# Antibody Fv variants against a Trichogramma chemosensory protein

Target chemosensory protein: MSTKCSYYFLLVLVALVALSSRASAQNAIDSMLQNRAFVERQISCITRNGPCDPIGKLIIRRLPDVLHNNCGSCNPFEKQAAENLIRFMQQNYPQEWARIRSIY

Starting Fv (heavy chain H: and light chain L:, each numbered sequentially; target residues carry no prefix): VH: EVQLQQSGAELVRPGASVKLSCKASGYNFKYLIIHWVKQTPVHGLEWIGAILPYVNVAVYNQKFKGKATLTADISSTTAYMELRSLTSEDSAVYFCISGPIEDDVDYWGQGTTLTVSS VL: DIVMTQSPSSLAVSAGEKVTLSCKSSQSLFAKFDKVDLLAWYQQKPGLSPTLLIYWASTRHSGVPDRFTGSGSGTDFTLTITSVQAEDLAVYYCKQYYGLPTFGGGTKLEIK

Predicted starting complex, target first:
Amino acid sequence: MSTKCSYYFLLVLVALVALSSRASAQNAIDSMLQNRAFVERQISCITRNGPCDPIGKLIIRRLPDVLHNNCGSCNPFEKQAAENLIRFMQQNYPQEWARIRSIY
Amino acid sequence: EVQLQQSGAELVRPGASVKLSCKASGYNFKYLIIHWVKQTPVHGLEWIGAILPYVNVAVYNQKFKGKATLTADISSTTAYMELRSLTSEDSAVYFCISGPIEDDVDYWGQGTTLTVSS
Amino acid sequence: DIVMTQSPSSLAVSAGEKVTLSCKSSQSLFAKFDKVDLLAWYQQKPGLSPTLLIYWASTRHSGVPDRFTGSGSGTDFTLTITSVQAEDLAVYYCKQYYGLPTFGGGTKLEIK
């Protein structure tokens, strides 16, 4: 059974983006580096190189809309979070980002 | 199936800080999202913020930025809310709320009554 | 912020009567991806914590009696209680979770 989780998807995206942007970006980046294992585990799930936890499954459900529909089913918060996440991936995981775009 | 046990009632003086706790069980803690809500007769239920323990990152209602700080400790499966610079306006019942990240079903703690008095 | 407005603020009815509680949002709560409205209803009995009745505007949570029905879409939502029971004495809240969560002001239901 498919789970409806719009707010939780937004919270995960906002958390990832908040760690990489805005006026407190340095503290957010430092915190994200402590969570590198989390980020890379999600990338491994998304690129089909490892198992998916609940967070990875939520991300996979939204990826097609983000990539091919310009987040057309997103609310404004989700759209902004997705844009910032894309920028983060392009800057920090460019090879993995290319693979994600080829899979989805 | 998620159970939330909140810390007991608090009586504190204005200007002090207090740290409320919410211990969770019945699900893998790092995959919960823990929300905090304030209840008063005048304002009803107000959402304060939420934290994802897996990355220890919180999102706040702008009204409560600077007042509330949310943290989580995975090893003790406990979420915390610290309220600083307390005034009588902070007197309320505070609830923690949580459920599996994949569900729209949530469970409420029993509430913690905070009284701020001179 | 998405503003949630509930009406009436309170009402009293006899056991066995049907009641209808209104909840209106300042913007649509319809999630296009999920094809549901992200609105929940809660019951808070005196001295207790709120408990979930309805999510996705119309889906009853496990264990909630059939007399509770959620309906509506977009910006207008209704909780209907058919054949009200004595144990239904409570304040009823709606909550949107389309964006950062906000609650309605509540409707207090009393049983004569």
């Amino acid at each position: 059974m498919s789970t409806k989780c719009s707010y939780y998807f937004l919270l995960v995206l906002v958390a990832l983006v908040a760690l990489s942007s805005r006026a407190s970006a340095q503290n957010a980046i430092d915190s994200m580096l402590q969570n590198r294992a989390f980020v890379e585990r999600q990338i491994s799930c998304i690129t089909r190189n490892g198992p998916c936890d609940p967070i990875g499954k939520l991300i996979i459900r939204r990826l097609p809309d983000v990539l091919h529909n310009n987040c057309g089913s997103c609310n404004p918060f989700e759209k902004q979070a997705a844009e910032n996440l894309i920028r983060f991936m392009q800057q920090n995981y460019p090879q993995e980002w290319a693979r994600i775009r080829s899979i989805y | 199936e998620v159970q939330l046990q909140q810390s007991g009632a608090e009586l504190v003086r204005p200007g002090a800080s207090v740290k409320l706790s919410c211990k969770a069980s019945g699900y893998n803690f790092k995959y919960l999202i823990i929300h905090w809500v304030k209840q008063t007769p005048v304002h009803g239920l107000e959402w304060i913020g939420a934290i994802l323990p897996y990355v220890n990152v919180a999102v706040y209602n702008q009204k409560f930025k600077g007042k509330a700080t949310l943290t989580a400790d995975i090893s003790s499966t406990t979420a915390y809310m610290e309220l600083r610079s307390l005034t009588s306006e902070d007197s309320a019942v505070y609830f923690c709320i949580s459920g599996p990240i994949e569900d729209d079903v949530d469970y409420w703690g029993q509430g913690t009554t905070l009284t701020v008095s001179s | 912020d998405i503003v949630m407005t509930q009406s009436p603020s309170s009402l009293a009815v006899s056991a066995g009567e049907k009641v209808t509680l209104s909840c209106k949002s300042s913007q649509s709560l319809f999630a296009k991806f999920d094809k549901v409205d992200l609105l929940a209803w809660y019951q808070q009995k005196p001295g207790l914590s709120p408990t979930l009745l309805i999510y996705w505007a119309s889906t009853r949570h496990s264990g909630v009696p059939d007399r509770f029905t959620g309906s509506g879409s977009g910006t207008d939502f209704t909780l209907t209680i058919t054949s009200v029971q004595a144990e239904d004495l409570a304040v009823y809240y709606c909550k949107q979770y389309y964006g950062l969560p906000t609650f309605g002001g509540g409707t207090k239901l009393e049983i004569k």

Every structure and effect on binding below was computed, not measured in an experiment.

## The CDR3 loops and the target's N-terminal region

H:D104E lengthened a CDR-H3 acid that only grazed K4 and C5. Modelled in complex with the target, the variant was seemingly a stronger binder, and it became the template. The glutamate rested against C5, perhaps through its extra reach, although the L:D34 salt bridge to R62 was lost.

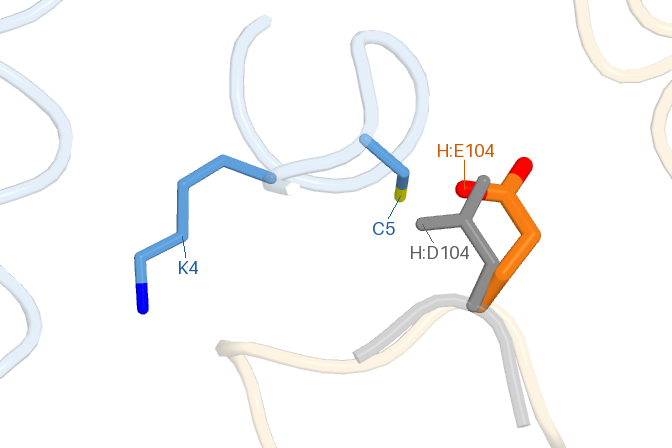
H:D104E beside K4 and C5, with the old side chain gray, the new one orange and target residues blue. These views use one predicted model apiece and draw its polar contacts as dashes; only those that persist from model to model count as bonds in the text.

H:G99L added a side chain where glycine had scarcely met Y8. The predicted interaction was essentially unaffected, and the template stayed. Leucine lay against Y8, but H:H35 lost its hydrogen bond to Y7, possibly cancelling any gain.

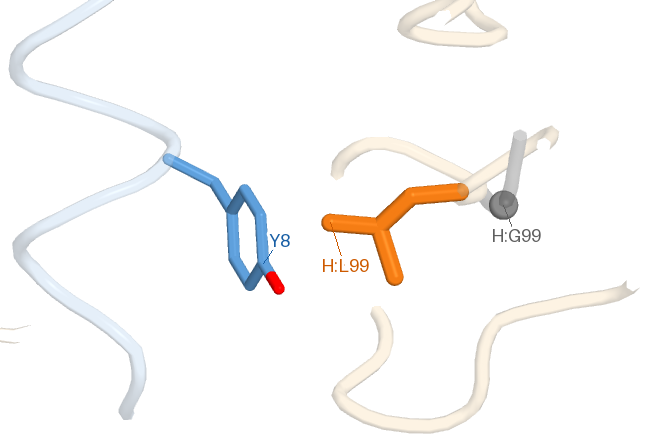
H:G99L near Y8.

L:G99L replaced a CDR-L3 glycine that brushed L10 and F77. Carrying it, the binder was expected to attach more firmly, and the mutation was kept. Leucine settled against N75 and F77, probably covering nonpolar surface that glycine could not.

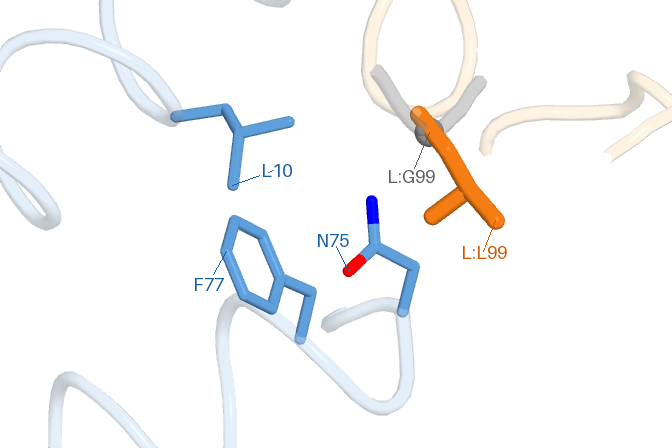
L:G99L with L10, N75 and F77.

H:E104D reversed the first mutation, at a glutamate now leaning on K4. The modelled variant seemed no different as a binder, so glutamate remained. Aspartate hydrogen-bonded to the C5 backbone, suggesting that either acid could serve in this template.

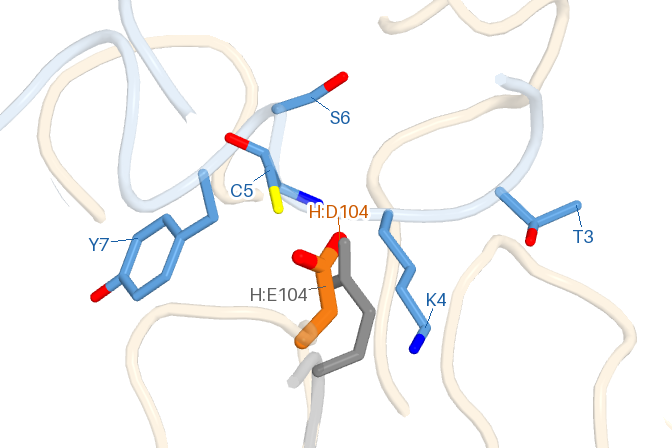
H:E104D beside target residues T3 to Y7.

H:H35I/L:L100Y changed a CDR-H1 histidine hydrogen-bonded to Y7 and a CDR-L3 leucine just within reach of L10 and L11. The interaction was predicted to suffer, and the pair was dropped. The pose shifted, with isoleucine meeting Y8, tyrosine skimming V14 and A18, and H:Y31 losing its hydrogen bond to D53. Either lost polarity or added bulk could have been responsible.

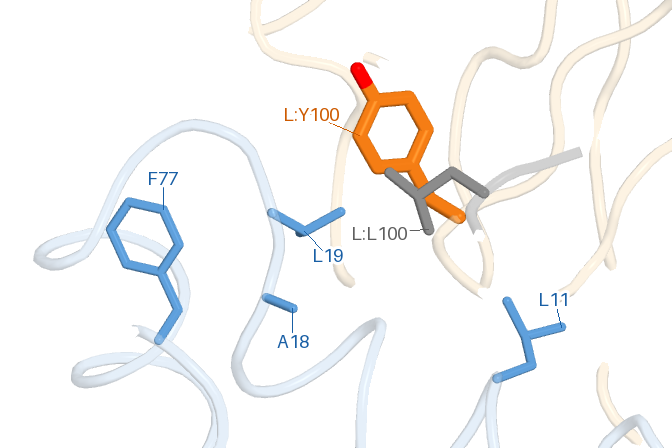
L:L100Y with L11, A18, L19 and F77.

## The heavy-chain hydrophobic patch, Y8 and the arginines by CDR-L1

H:V55I/H:G99S altered a CDR-H2 valine touching L19 and F38, along with the glycine near Y8. With both, the binder was expected to hold more firmly, and this became the template. Isoleucine added A15 to the valine's contacts, and serine sat against Y8. Both may have filled small gaps, but their contributions were not separated.

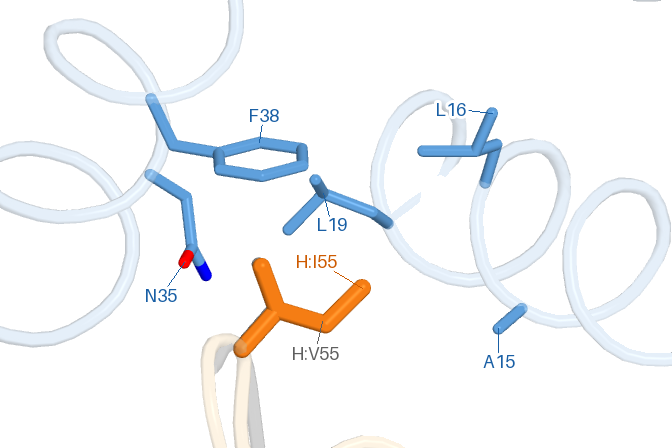
H:V55I among A15, L16, L19, N35 and F38.

L:F33Q/L:Y98H replaced a CDR-L1 phenylalanine lying across R61, R62 and S73, and a CDR-L3 tyrosine against N75. The modelled variant was seemingly a weaker binder and was set aside. Glutamine hydrogen-bonded to R62 and the R61 backbone. Histidine kept the backbone hydrogen bond to N75 but not the packing, and L:D34 lost a salt bridge to R61. The new polar contacts apparently did not make up for these losses.

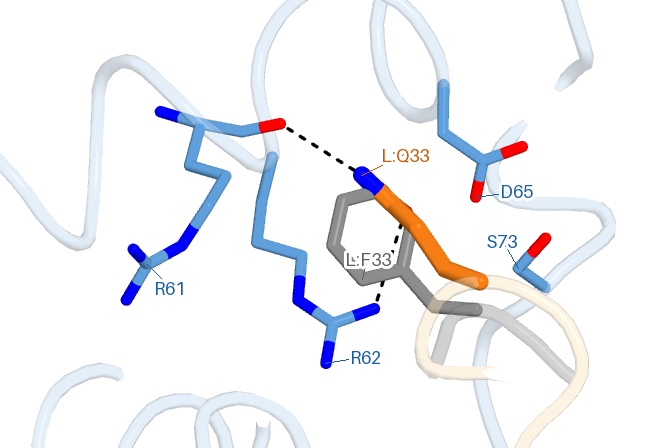
L:F33Q with R61, R62, D65 and S73.

H:S99R put a long, charged side chain in place of the serine against Y8. The computed interaction was about the same, so serine stayed. Arginine reached Y7 and hydrogen-bonded to Y8, but as with leucine earlier, more contact here brought no evident advantage.

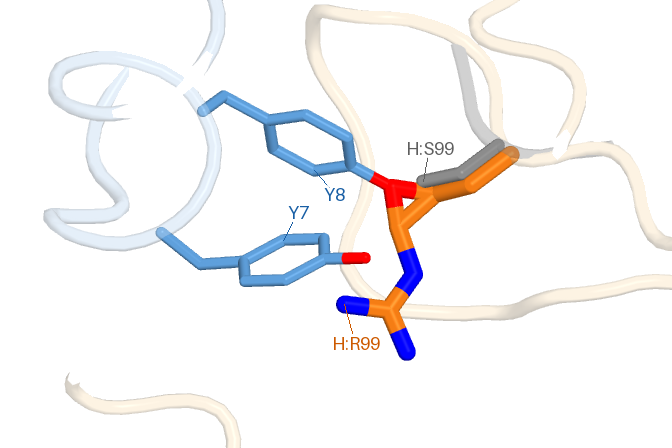
H:S99R beside Y7 and Y8.

L:F33L/L:L38W changed the phenylalanine over R61, R62 and S73 and a CDR-L1 leucine touching Y7. The binder was predicted to attach far less firmly, and neither mutation was kept. The new leucine left both arginines for D65 and S73, tryptophan met S6 and Y7, and the L:D34 salt bridge to R61 disappeared. An aromatic face can pair favorably with arginine, so its removal may have mattered, though tryptophan's bulk could also have contributed.

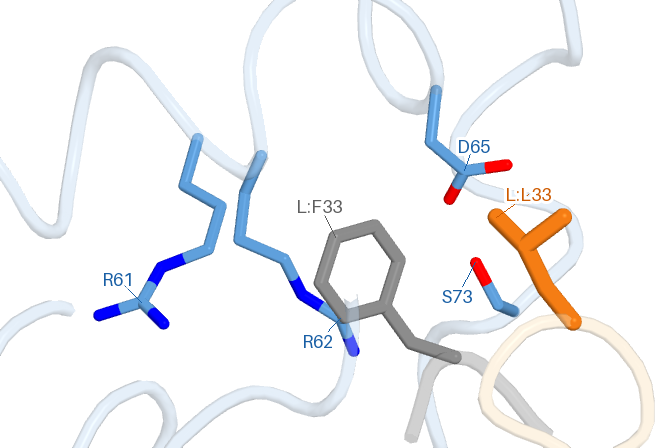
L:F33L with R61, R62, D65 and S73.

## Heavy-chain loops along the target's helices

H:I101V shortened a CDR-H3 residue that touched target I55 and made a backbone hydrogen bond to S6. In the model it seemed an equivalent binder, and the template stood. Valine contacted L58 instead, apparently an even trade between nonpolar partners.

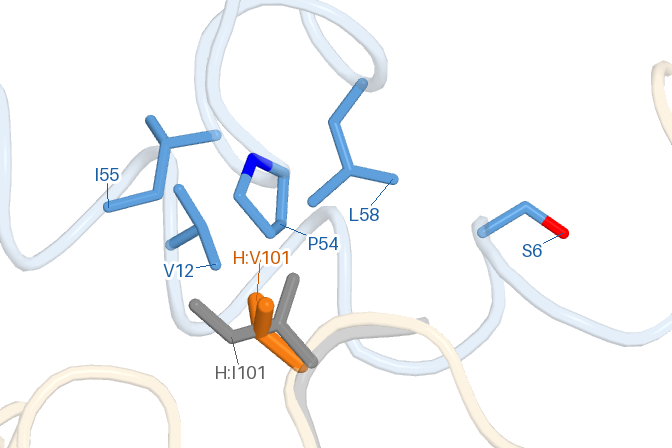
H:I101V with S6, V12, P54, I55 and L58 of the target.

H:Y54A removed a CDR-H2 ring resting on F38 and target I55. The predicted interaction was largely unchanged, and tyrosine was retained. Alanine hardly reached either residue, but H:I55 gained contacts with L16 and target I55, and H:N56 made a backbone hydrogen bond to R22. These neighbors may have compensated.

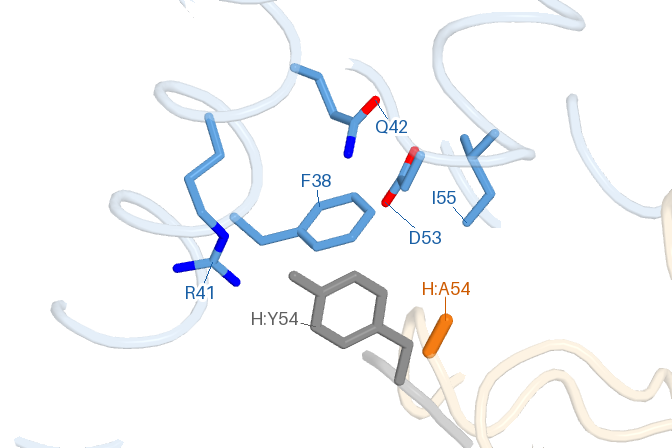
H:Y54A with F38, R41, Q42, D53 and I55 of the target.

H:Y54L/L:F33L replaced that tyrosine together with the phenylalanine over the arginines. Carrying both, the binder was expected to attach much less firmly, so the template was unchanged. H:L54 still touched F38 and target I55, whereas L:L33 kept R62 and S73 but lost R61. Because alanine had been tolerated at H:54 and both L:F33L variants fared much worse, the light-chain mutation was the likelier cause, though it was never tested alone.

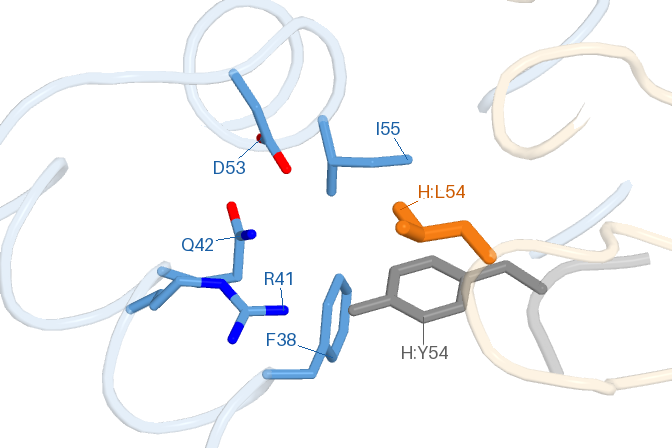
H:Y54L with F38, R41, Q42, D53 and I55 of the target.

H:V59M lengthened a CDR-H2 valine in contact with V14. The modelled variant was seemingly no different as a binder and was not adopted. Methionine also reached L11, suggesting room for a longer nonpolar side chain but little reward for it.

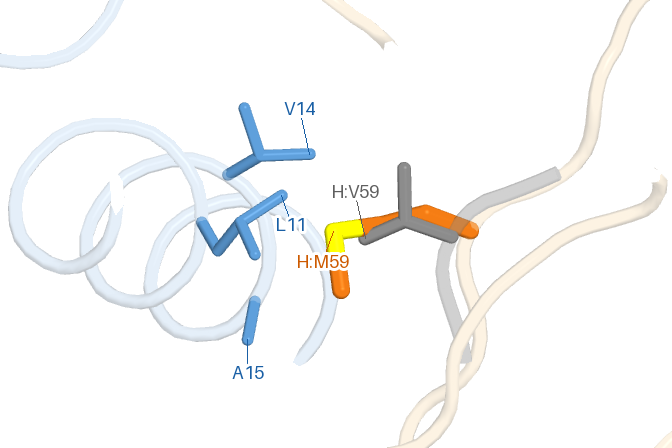
H:V59M beside L11, V14 and A15.

H:P100K replaced a CDR-H3 proline that had no consistent contact with the target. The interaction was predicted to benefit, and the variant became the template. Lysine had no consistent contact either. Elsewhere, H:A50 met L11, H:L52 met V12, and H:Y54 took over from H:Y31 in hydrogen-bonding to D53. Releasing proline's backbone constraint may have let the loops settle differently, but the contacts did not establish a cause.

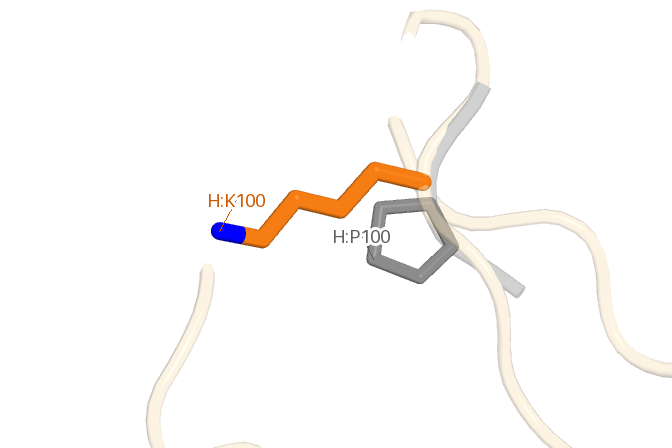
H:P100K, with no target residue close enough to be drawn.

## CDR-H2 and the surface from L11 to F38

H:L52Y enlarged a leucine nestled against V12 and A15. The binder was expected to attach far less firmly, and leucine stayed. The complex could not be placed with confidence, so no new contacts could be assigned. The ring may have been too large for this spot on the helix.

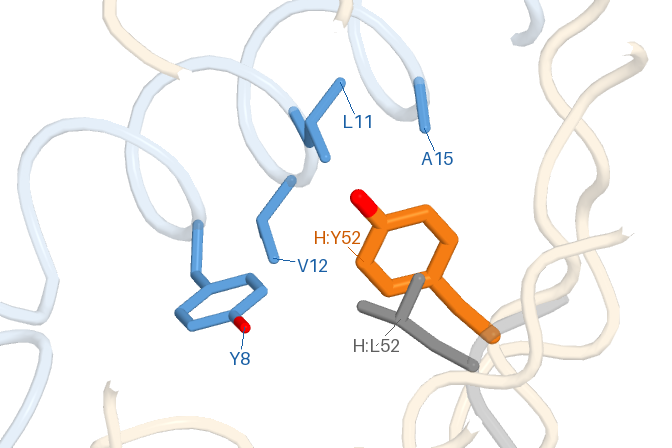
H:L52Y with Y8, L11, V12 and A15.

H:Y54F removed the hydroxyl from a tyrosine that now hydrogen-bonded to D53 while touching F38 and target I55. The modelled variant appeared to be a weaker binder and was not kept. Phenylalanine preserved the nonpolar contacts but lost D53. That bond had been absent from the template in which alanine was tolerated, so the hydroxyl probably mattered only once it had this partner.

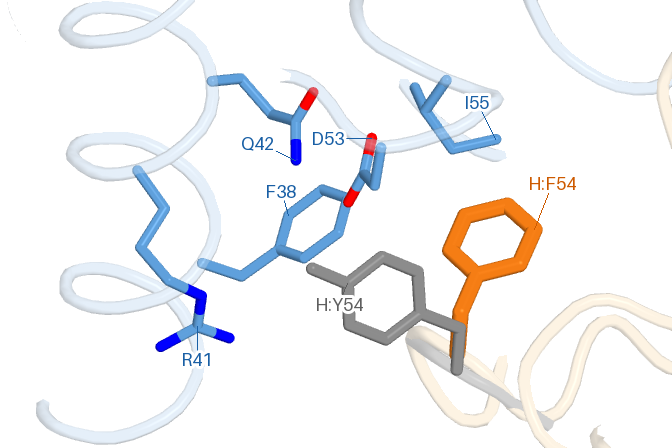
H:Y54F with F38, R41, Q42, D53 and I55 of the target.

H:I55M replaced an isoleucine that touched A15, L19 and F38 and made a backbone hydrogen bond to R22. The interaction was predicted to suffer greatly, and the template stood. Methionine kept F38 and reached M32 but left A15 and L19, and both it and H:N56 lost their bonds to R22. A compact, branched side chain likely seated the loop better than a long, flexible one.

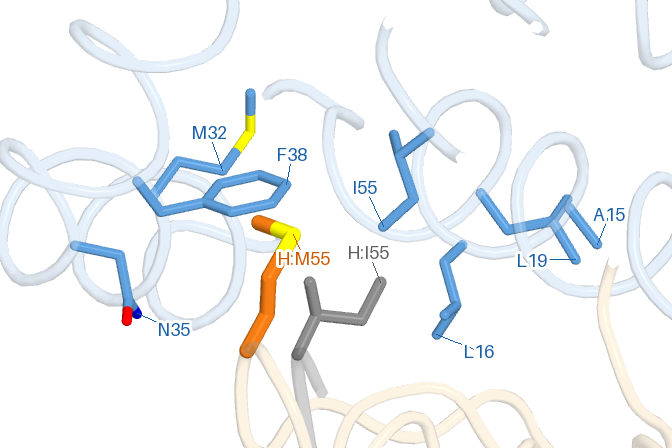
H:I55M among A15, L16, L19, M32, N35, F38 and I55 of the target.

H:I33V/H:I55M paired the same mutation with shortening of a CDR-H1 isoleucine against L11. The binder was expected to hold less firmly, and the pair was dropped. The pose shifted, valine moved to F9 and V12, and methionine retained only F38. H:W47 and H:A50 also lost L11, consistent with the heavy chain slipping along the helix.

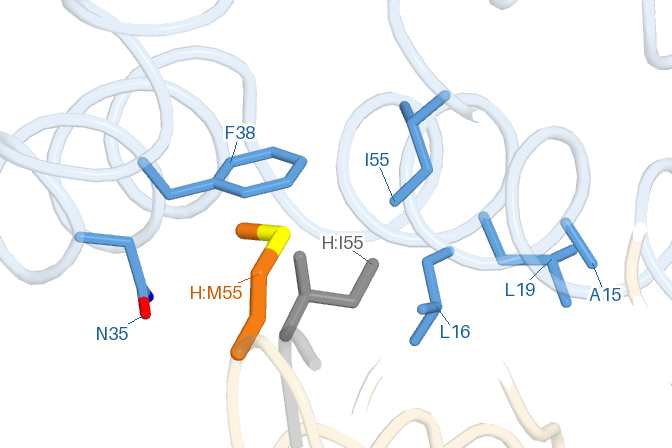
H:I55M, from the double variant, among A15, L16, L19, N35, F38 and I55 of the target.

## What the target wants from a binder

The best design carried H:V55I/H:G99S/H:P100K/H:D104E/L:G99L. It was predicted to bind far better than the starting Fv, with a confidently modelled interface.

Final sequence: VH: EVQLQQSGAELVRPGASVKLSCKASGYNFKYLIIHWVKQTPVHGLEWIGAILPYINVAVYNQKFKGKATLTADISSTTAYMELRSLTSEDSAVYFCISSKIEDEVDYWGQGTTLTVSS VL: DIVMTQSPSSLAVSAGEKVTLSCKSSQSLFAKFDKVDLLAWYQQKPGLSPTLLIYWASTRHSGVPDRFTGSGSGTDFTLTITSVQAEDLAVYYCKQYYLLPTFGGGTKLEIK

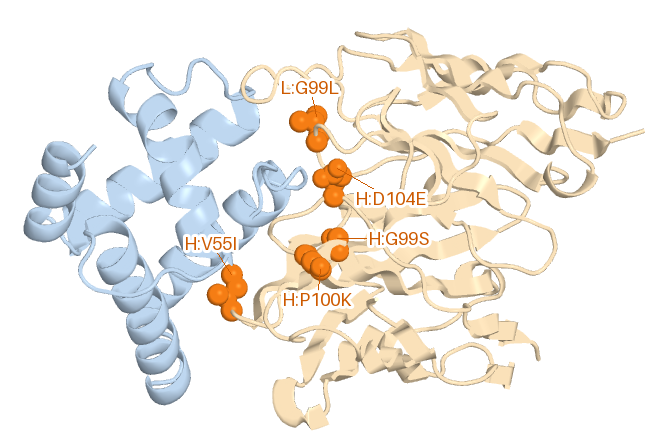
The final complex, with the target pale blue, the binder pale orange and side chains that differ from the start as orange spheres.

The predictions favor aliphatic side chains along the helical face of L11, V12, V14, A15 and L19, supplied by H:I33, H:L52, H:I55, H:V57 and H:V59. Leucine at H:52 and isoleucine at H:55 appeared especially important. They also favor leucine at L:99 against L10 and F77, and tyrosine at H:54 when its hydroxyl can reach D53. Around R61 and R62 they support an aromatic L:F33 beside the acidic L:D34, although that evidence came only from paired mutations. Lysine was preferred over proline at H:100, probably for indirect reasons.

The predictions argue against tyrosine at H:52, methionine at H:55 and the H:H35I/L:L100Y pair, and they caution against removing the L:F33 ring. H:59, H:99, H:101 and, once L:G99L was present, H:104 tolerated the alternatives tried, and extra contacts there did not by themselves improve predicted binding.